# An antibody Fv against a ribonuclease P protein

The target is the ribonuclease P protein component from Puniceicoccales.

Target sequence: MTKGGERFRPGQRLRKSAEFNRPRNLGFTADCAGFVCRILPPMDPEAPPVKRLGLIASRRVGNAVIRNRAKRLLREIFRKNQAALPEACDVIIVVRSSYARYDYHNLEARFLKACKRFAEQ

Starting Fv: VH: QVQLVQSGAEVKKPGASVKVSCKASGYTFTDFYMHWVRQAPGQGLEWMGYIKLKNGDTKYAQNFQDRVTMTRDTSISTAYMELSRLRSDDTAVYYCARGGRGMYIAIMTYWGQGTTVTVSS VL: DIVMSQSPSSLSASVGDRVTITCKSSQSLLKKVDNITYLAWYQQKPGKSPKLLIYWASRLYSGVPDRFSGSGSGTDFTLTISSLQPEDFATYYCQQFYKGITFGQGTKLEIK

Folding the sequences together gives this model.
């Protein structure tokens, strides 16, 4: 269970403003306490089978050190657990200031629960 | 450039079987799904089923469940649809169509040119 | 099975006209989990393969002219061509993919 070999390739990052600015009601949204997780379809039907991640940590979350730690944690959680996601999707994670109250394993469990809720529909 | 090229027209007698091929090019064949859709003369579109090209898993429309077999050969990027115990009302144009992945499985973005199958006594 | 009913079966219109084609499903095509309506529209010209126009009821497929639009929710759906062009002469099909896959019976659009 300690396979740390899951890859997070450069093509798996959301980069463009349009990729983040999808309609609010599109896709699945889960409240994961320390963060909000959206699971969205890719931008178009031609998309290859890629799972992509966008991370949003505003100044409300904390200073640069706190924000960068949040991004590293959630990126690692995504990388290790992306098998639980649809074969082609865009995931947007909005970090909350409360994330720091939860350890890695609590944040990971909440991410996996969100993925399970989406998959069971 | 995505292309789906189907095998040529077939004339069959009732009780026979037909196997239509669909050769794909211009993309990674196993990344997607292949649907088969038929259209009787002067009639609308009728979905027959799909195959997941990566692993060969199929889903068939109920009306075809006991007569249709969908397969693929990944080494030559070709999907197949075989319809057995043919009847005259199986006379139709048979299309292969590429479906996406995840939320796009049933959205058919590219279609083959169609294969006419005529079943006559 | 989800039954898809299109209306009208055929219509004639002039170049420049606004054309509306209706599709009705026997049950809702909206999945609450993702808030997506599982409906697509296809265009088929005589002797040709179908082409995708619209997916998720209202999302325009890449390369499709913006005179095409889709609307509706729940069970009632509309494909609209805002200013009909000569190349829009075709048969139009709606498709549900909420549960299984079924097509409407088609609407033939003829240019006067």

The site centres on a proline-rich stretch of the target from L40 to P49. It also takes in N25 to F28, the loop residue E87, and F118 and Q121 near the C terminus. Antibody residues are marked heavy or light, and numbering runs sequentially along each chain.

Every structure here is computed, and every effect rests on a model's assessment of the interface rather than on a measurement. Each step makes one replacement in the working design, meaning the best design so far, and is judged against it.

## CDR-H1 and CDR-L3

Step 1. If you try heavy D31V, what outcome for binding do you anticipate?

Prediction: A decline. Heavy D31, in CDR-H1, rests against target P49. Valine might seem a natural partner for a proline ring, yet the variant has no reliable placement on the target. The aspartate's charge or shape may matter in a way this contact does not reveal. The starting Fv remains the working design.

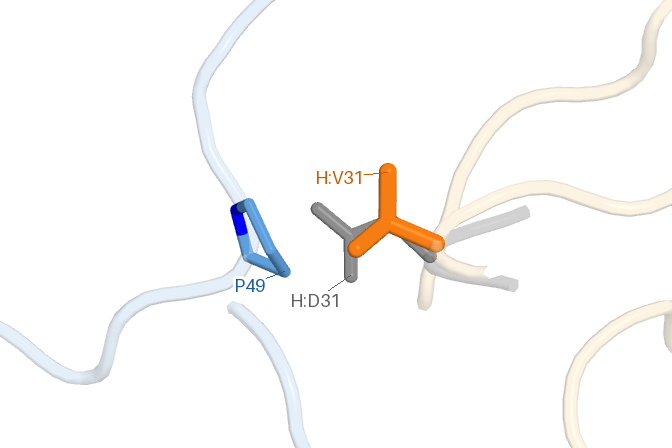
Heavy D31V beside target P49, with the old side chain in gray, the new one in orange and the target's residues in blue. These views use one predicted model apiece and draw its polar contacts as dashes; the text counts only contacts that most of the models share.

Step 2. Is binding to the target lower or higher after light Y98R?

Prediction: Much higher. Neither tyrosine nor arginine at this CDR-L3 position keeps a steady contact with the target. Elsewhere, heavy Y104 gains a hydrogen bond to the backbone of target D44, while heavy R101 stops packing against target E87. The effect is presumably indirect, and the contacts do not explain its size. Light R98 joins the working design.

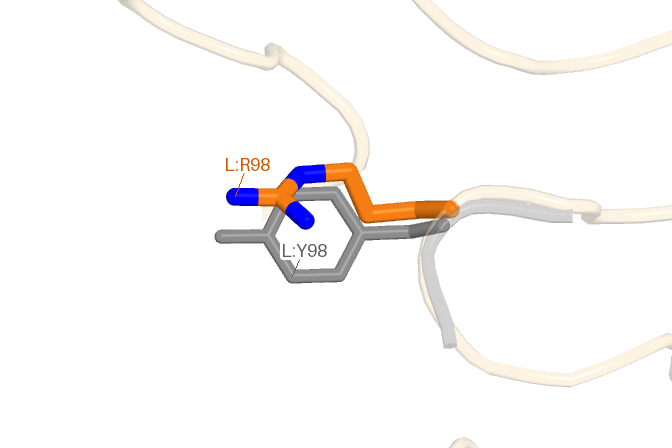
Light Y98R, with no target residue near enough to be drawn.

## CDR-H3 beside the proline-rich loop

Step 3. Where does the heavy G100E variant stand relative to the working design in binding the target?

Prediction: Far behind. Heavy G100 only grazes target P45, and with glutamate there the model finds no dependable binding arrangement. A likely reading is that the longer side chain crowds the loop and brings a negative charge close to target E46. Glycine stays.

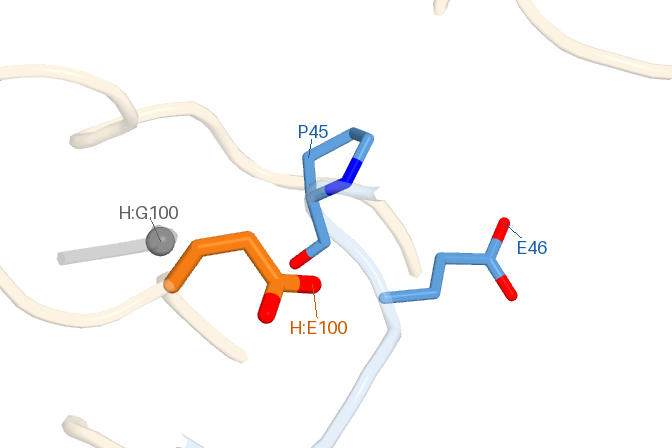
Heavy G100E with target P45 and E46.

## The tip of CDR-L1

Step 4. What would you expect light N35Y to do to binding?

Prediction: A large decline. Light N35 lies against target N25 and hydrogen-bonds to its backbone. The tyrosine variant cannot be placed with confidence. A small amide suits a close approach to exposed backbone, and a bulky ring probably cannot reproduce that geometry. Asparagine is kept.

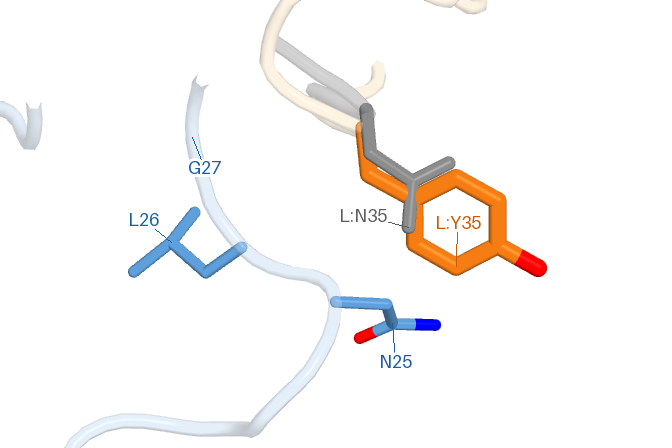
Light N35Y, with the variant laid onto the earlier design's pose, near target N25, L26 and G27.

Step 5. Does light N35V leave binding lower or higher?

Prediction: Much lower. The Fv adopts a different pose, in which light V35 meets target I39, L40, P41, P86 and F118 instead of N25. This new nonpolar packing does not make a better design. Both replacements at this position remove the amide, which suggests that its bond to the target backbone helps set the pose. Light N35 remains.

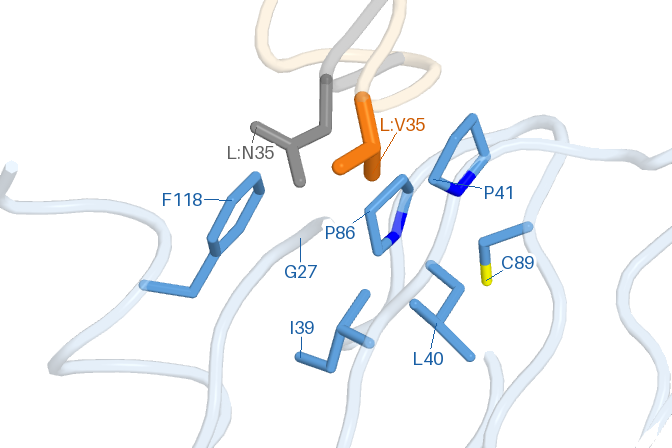
Light N35V, with the old binder laid onto the new pose, among target residues including I39, L40, P41, P86 and F118.

Step 6. How does the light V33D variant compare with the working design in binding?

Prediction: Far behind. Light V33 nestles against target F28, F118 and Q121, whereas the aspartate variant has no trustworthy pose. Pressing a carboxylate against phenylalanine rings would strip away its water and offer little in return, which plausibly accounts for the loss. Valine is retained.

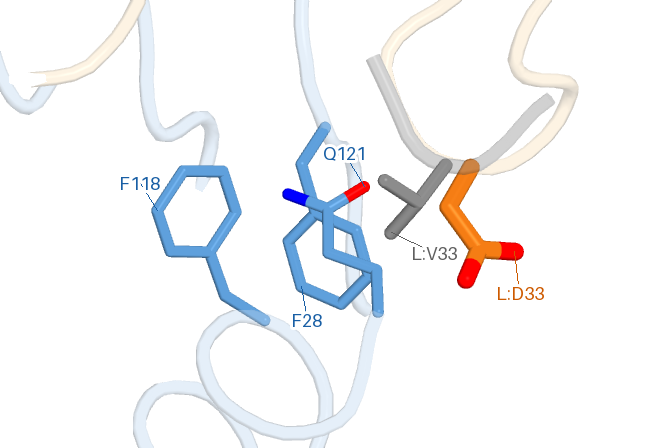
Light V33D with target F28, F118 and Q121.

## Around the target's prolines and C terminus

Step 7. If you try heavy D31R, what do you anticipate for binding?

Prediction: A large decline. Arginine touches target P49 just as aspartate does, but the neighbouring heavy F32 loses its packing against target E46. The long, positive side chain may disturb how CDR-H1 sits. Since valine also falls short here, a short acidic residue seems preferred, although the contacts show no charged partner for it. Heavy D31 stays.

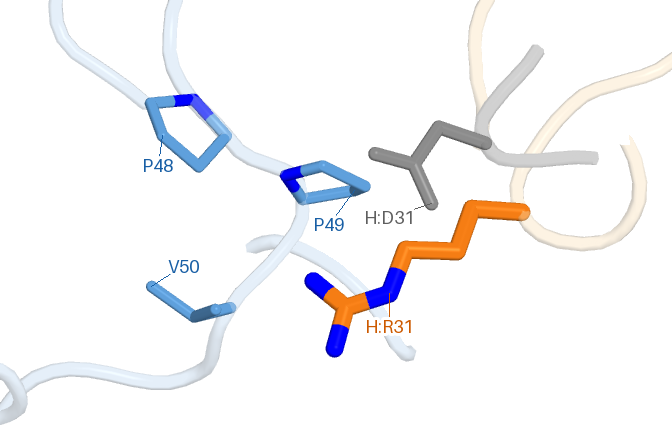
Heavy D31R with target P48, P49 and V50.

Step 8. Is binding lower or higher after light V33Y?

Prediction: Much lower. Valine's fit against target F28, F118 and Q121 gives way to a complex that the model cannot settle. Aromatic rings often pair well with phenylalanines, but tyrosine is probably too large for this space. The working design is unchanged.

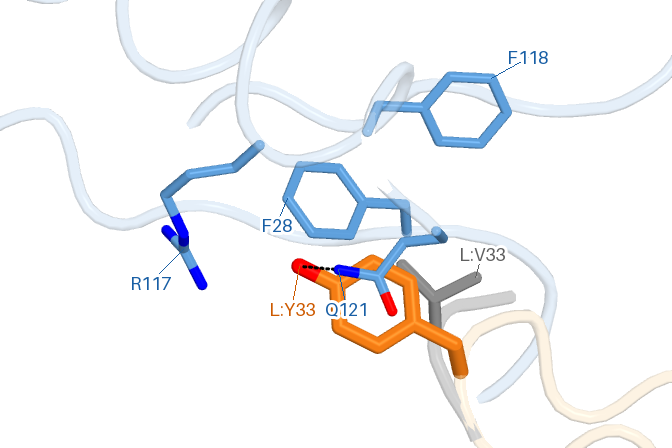
Light V33Y with target F28, R117, F118 and Q121.

Step 9. Where does light Y55P put binding relative to the working design?

Prediction: Far behind. Light Y55 is a framework residue that lies against target P45, and aromatic faces are good partners for proline rings. No reliable pose emerges for the variant. Proline removes the aromatic surface and also constrains the backbone just before CDR-L2, so lost packing and local distortion could both contribute. Tyrosine is kept.

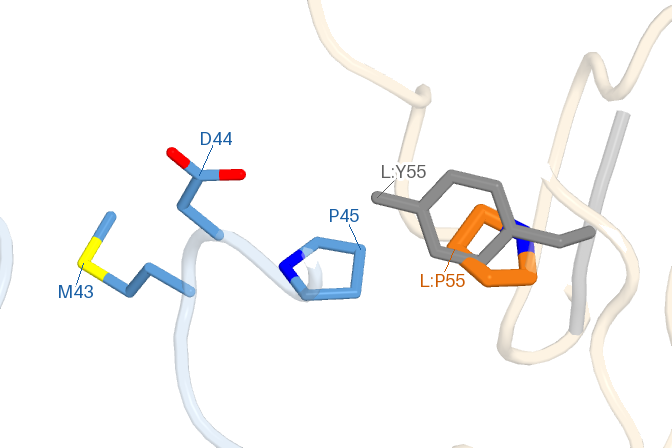
Light Y55P with target M43, D44 and P45.

Step 10. What outcome for binding would you expect from light V33M?

Prediction: A large decline. Methionine keeps valine's contacts with target F28 and Q121 but loses the one with F118. A salt bridge appears elsewhere, between heavy R98 and target E46, without rescuing the design. Taken with aspartate and tyrosine, this suggests that the position needs a side chain that is compact as well as nonpolar. Light V33 stays.

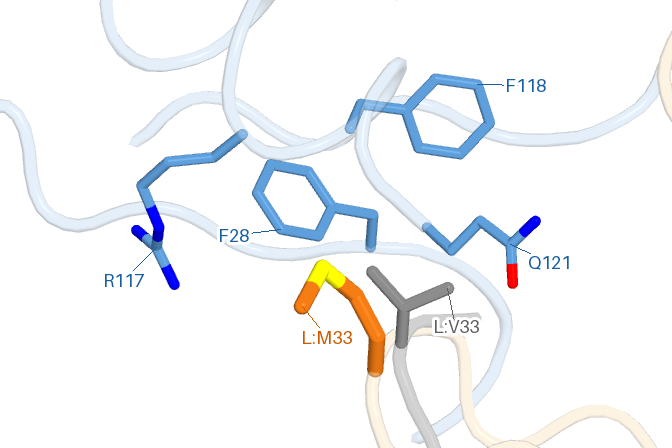
Light V33M with target F28, R117, F118 and Q121.

Step 11. After light K31H, is binding lower or higher?

Prediction: Lower. Light K31, in CDR-L1, leans on target Q121. Histidine preserves that contact and adds a hydrogen bond to the same residue, so the contacts do not explain the decline. Lysine's charge or flexibility may be worth more than the added bond. The working design keeps lysine.

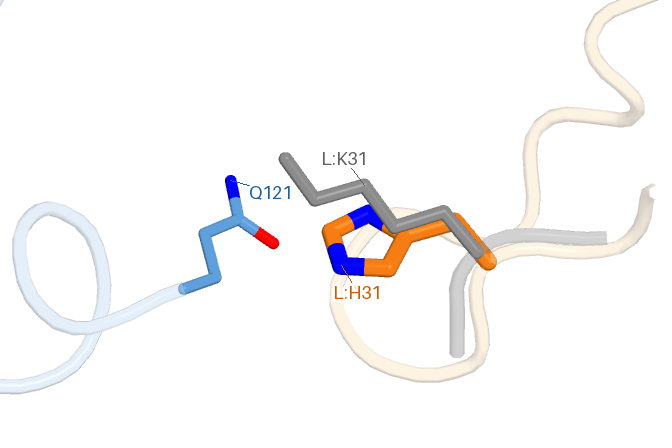
Light K31H beside target Q121.

## The middle of CDR-H3

Step 12. Where does the heavy M103Y variant stand against the working design in binding?

Prediction: Ahead. In the working design, heavy M103 touches target P41 and F118. Tyrosine holds on to both and also reaches target L40 and P42, although heavy Y104 gives up its contact with target P41. The broad ring appears to cover this nonpolar patch more fully than a slender methionine does. Heavy Y103 is carried forward.

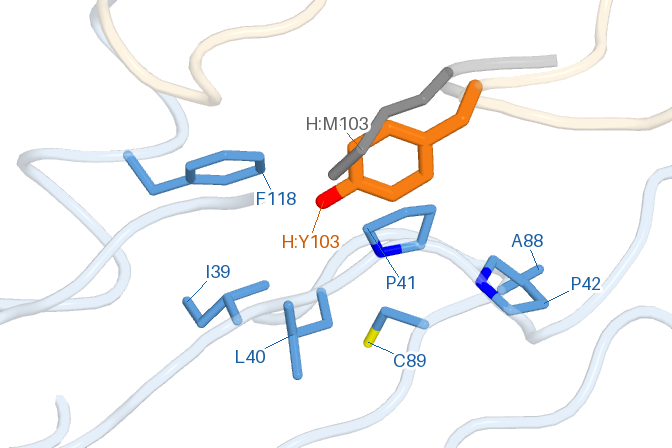
Heavy M103Y among target residues including L40, P41, P42 and F118.

Step 13. If you try heavy R101A, what happens to binding?

Prediction: An improvement. Heavy R101 contacts target P49 and forms a salt bridge with target E87, while alanine keeps only the P49 contact. Nearby, heavy Y33 gains a hydrogen bond to target E87, and heavy F32 gains packing against target A47 and P48. Heavy T109 loses touch with target P45. Removing the long arginine may let CDR-H1 settle closer, repaying the lost salt bridge. Heavy A101 enters the working design.

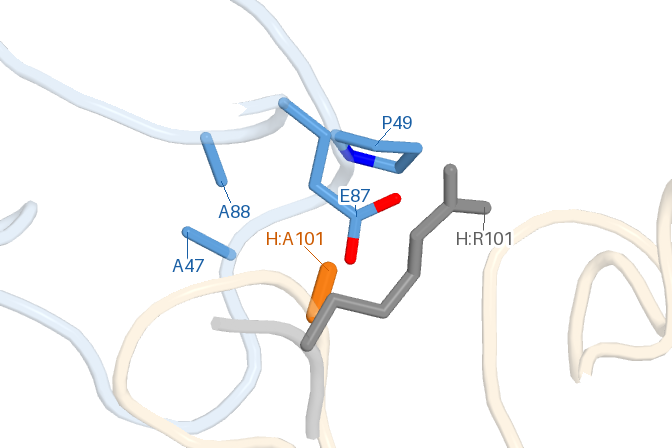
Heavy R101A with target A47, P49, E87 and A88.

Step 14. Is binding lower or higher after heavy Y103L?

Prediction: Lower. Where tyrosine spans target L40, P41, P42 and F118, leucine reaches only P41. Heavy Y104 gains a hydrogen bond to the backbone of target D44, but that does not make up the difference. With methionine and leucine both trailing tyrosine, reach and a flat ring seem to count for more than hydrophobicity alone. Heavy Y103 is retained.

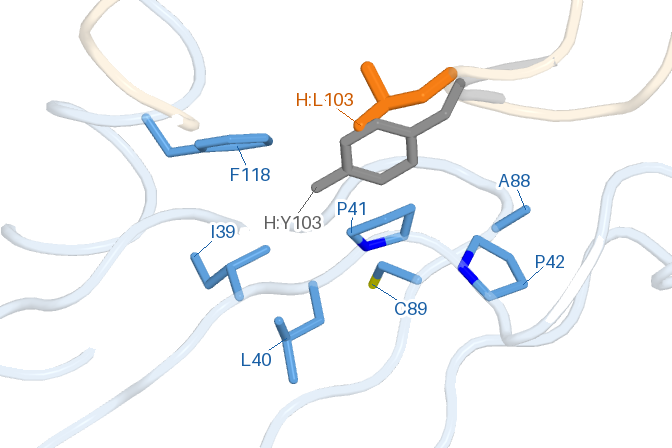
Heavy Y103L among target residues including L40, P41, P42 and F118.

## The whole interface

The best design overall comes from step 13 and carries light Y98R, heavy M103Y and heavy R101A. Its predicted binding is far better than that of the starting Fv, and its interface is modelled with confidence.

Final Fv: VH: QVQLVQSGAEVKKPGASVKVSCKASGYTFTDFYMHWVRQAPGQGLEWMGYIKLKNGDTKYAQNFQDRVTMTRDTSISTAYMELSRLRSDDTAVYYCARGGAGYYIAIMTYWGQGTTVTVSS VL: DIVMSQSPSSLSASVGDRVTITCKSSQSLLKKVDNITYLAWYQQKPGKSPKLLIYWASRLYSGVPDRFSGSGSGTDFTLTISSLQPEDFATYYCQQFRKGITFGQGTKLEIK

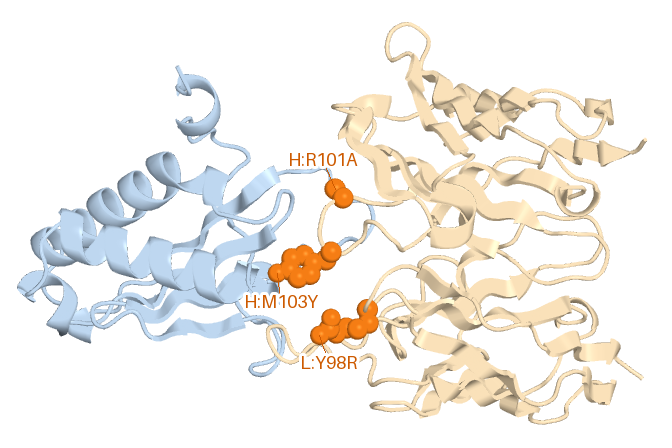
The whole final complex, with the target in pale blue, the binder in pale orange and the side chains that differ from the start as orange spheres.

## What this target wants from a binder

Along the proline-rich loop, the predictions favor aromatic side chains. Heavy Y103 covers target L40 to P42 along with F118, and light Y55 meets target P45. Heavy F32, Y104 and Y110 and light W56 and Y61 line the same loop, though no step tests them directly. Among these rings, small residues are preferred at heavy 100 and 101, namely glycine and alanine. Target E87 then pairs with heavy K52 and takes hydrogen bonds from heavy Y33 and the backbone of heavy G102.

In CDR-L1, the predictions favor a compact valine at light 33 against target F28 and F118, and an asparagine at light 35 bonded to the backbone of target N25. Between them, light D34 makes a backbone-to-backbone hydrogen bond with target G27. Heavy D31, light K31 and light R98 are also preferred, for reasons the contacts leave open.

The changes to avoid, on these predictions, are an acidic or larger residue at light 33, loss of the amide at light 35, glutamate at heavy 100, proline at light 55 and an aliphatic side chain in place of the ring at heavy 103. An added hydrogen bond or salt bridge is not enough on its own to improve predicted binding.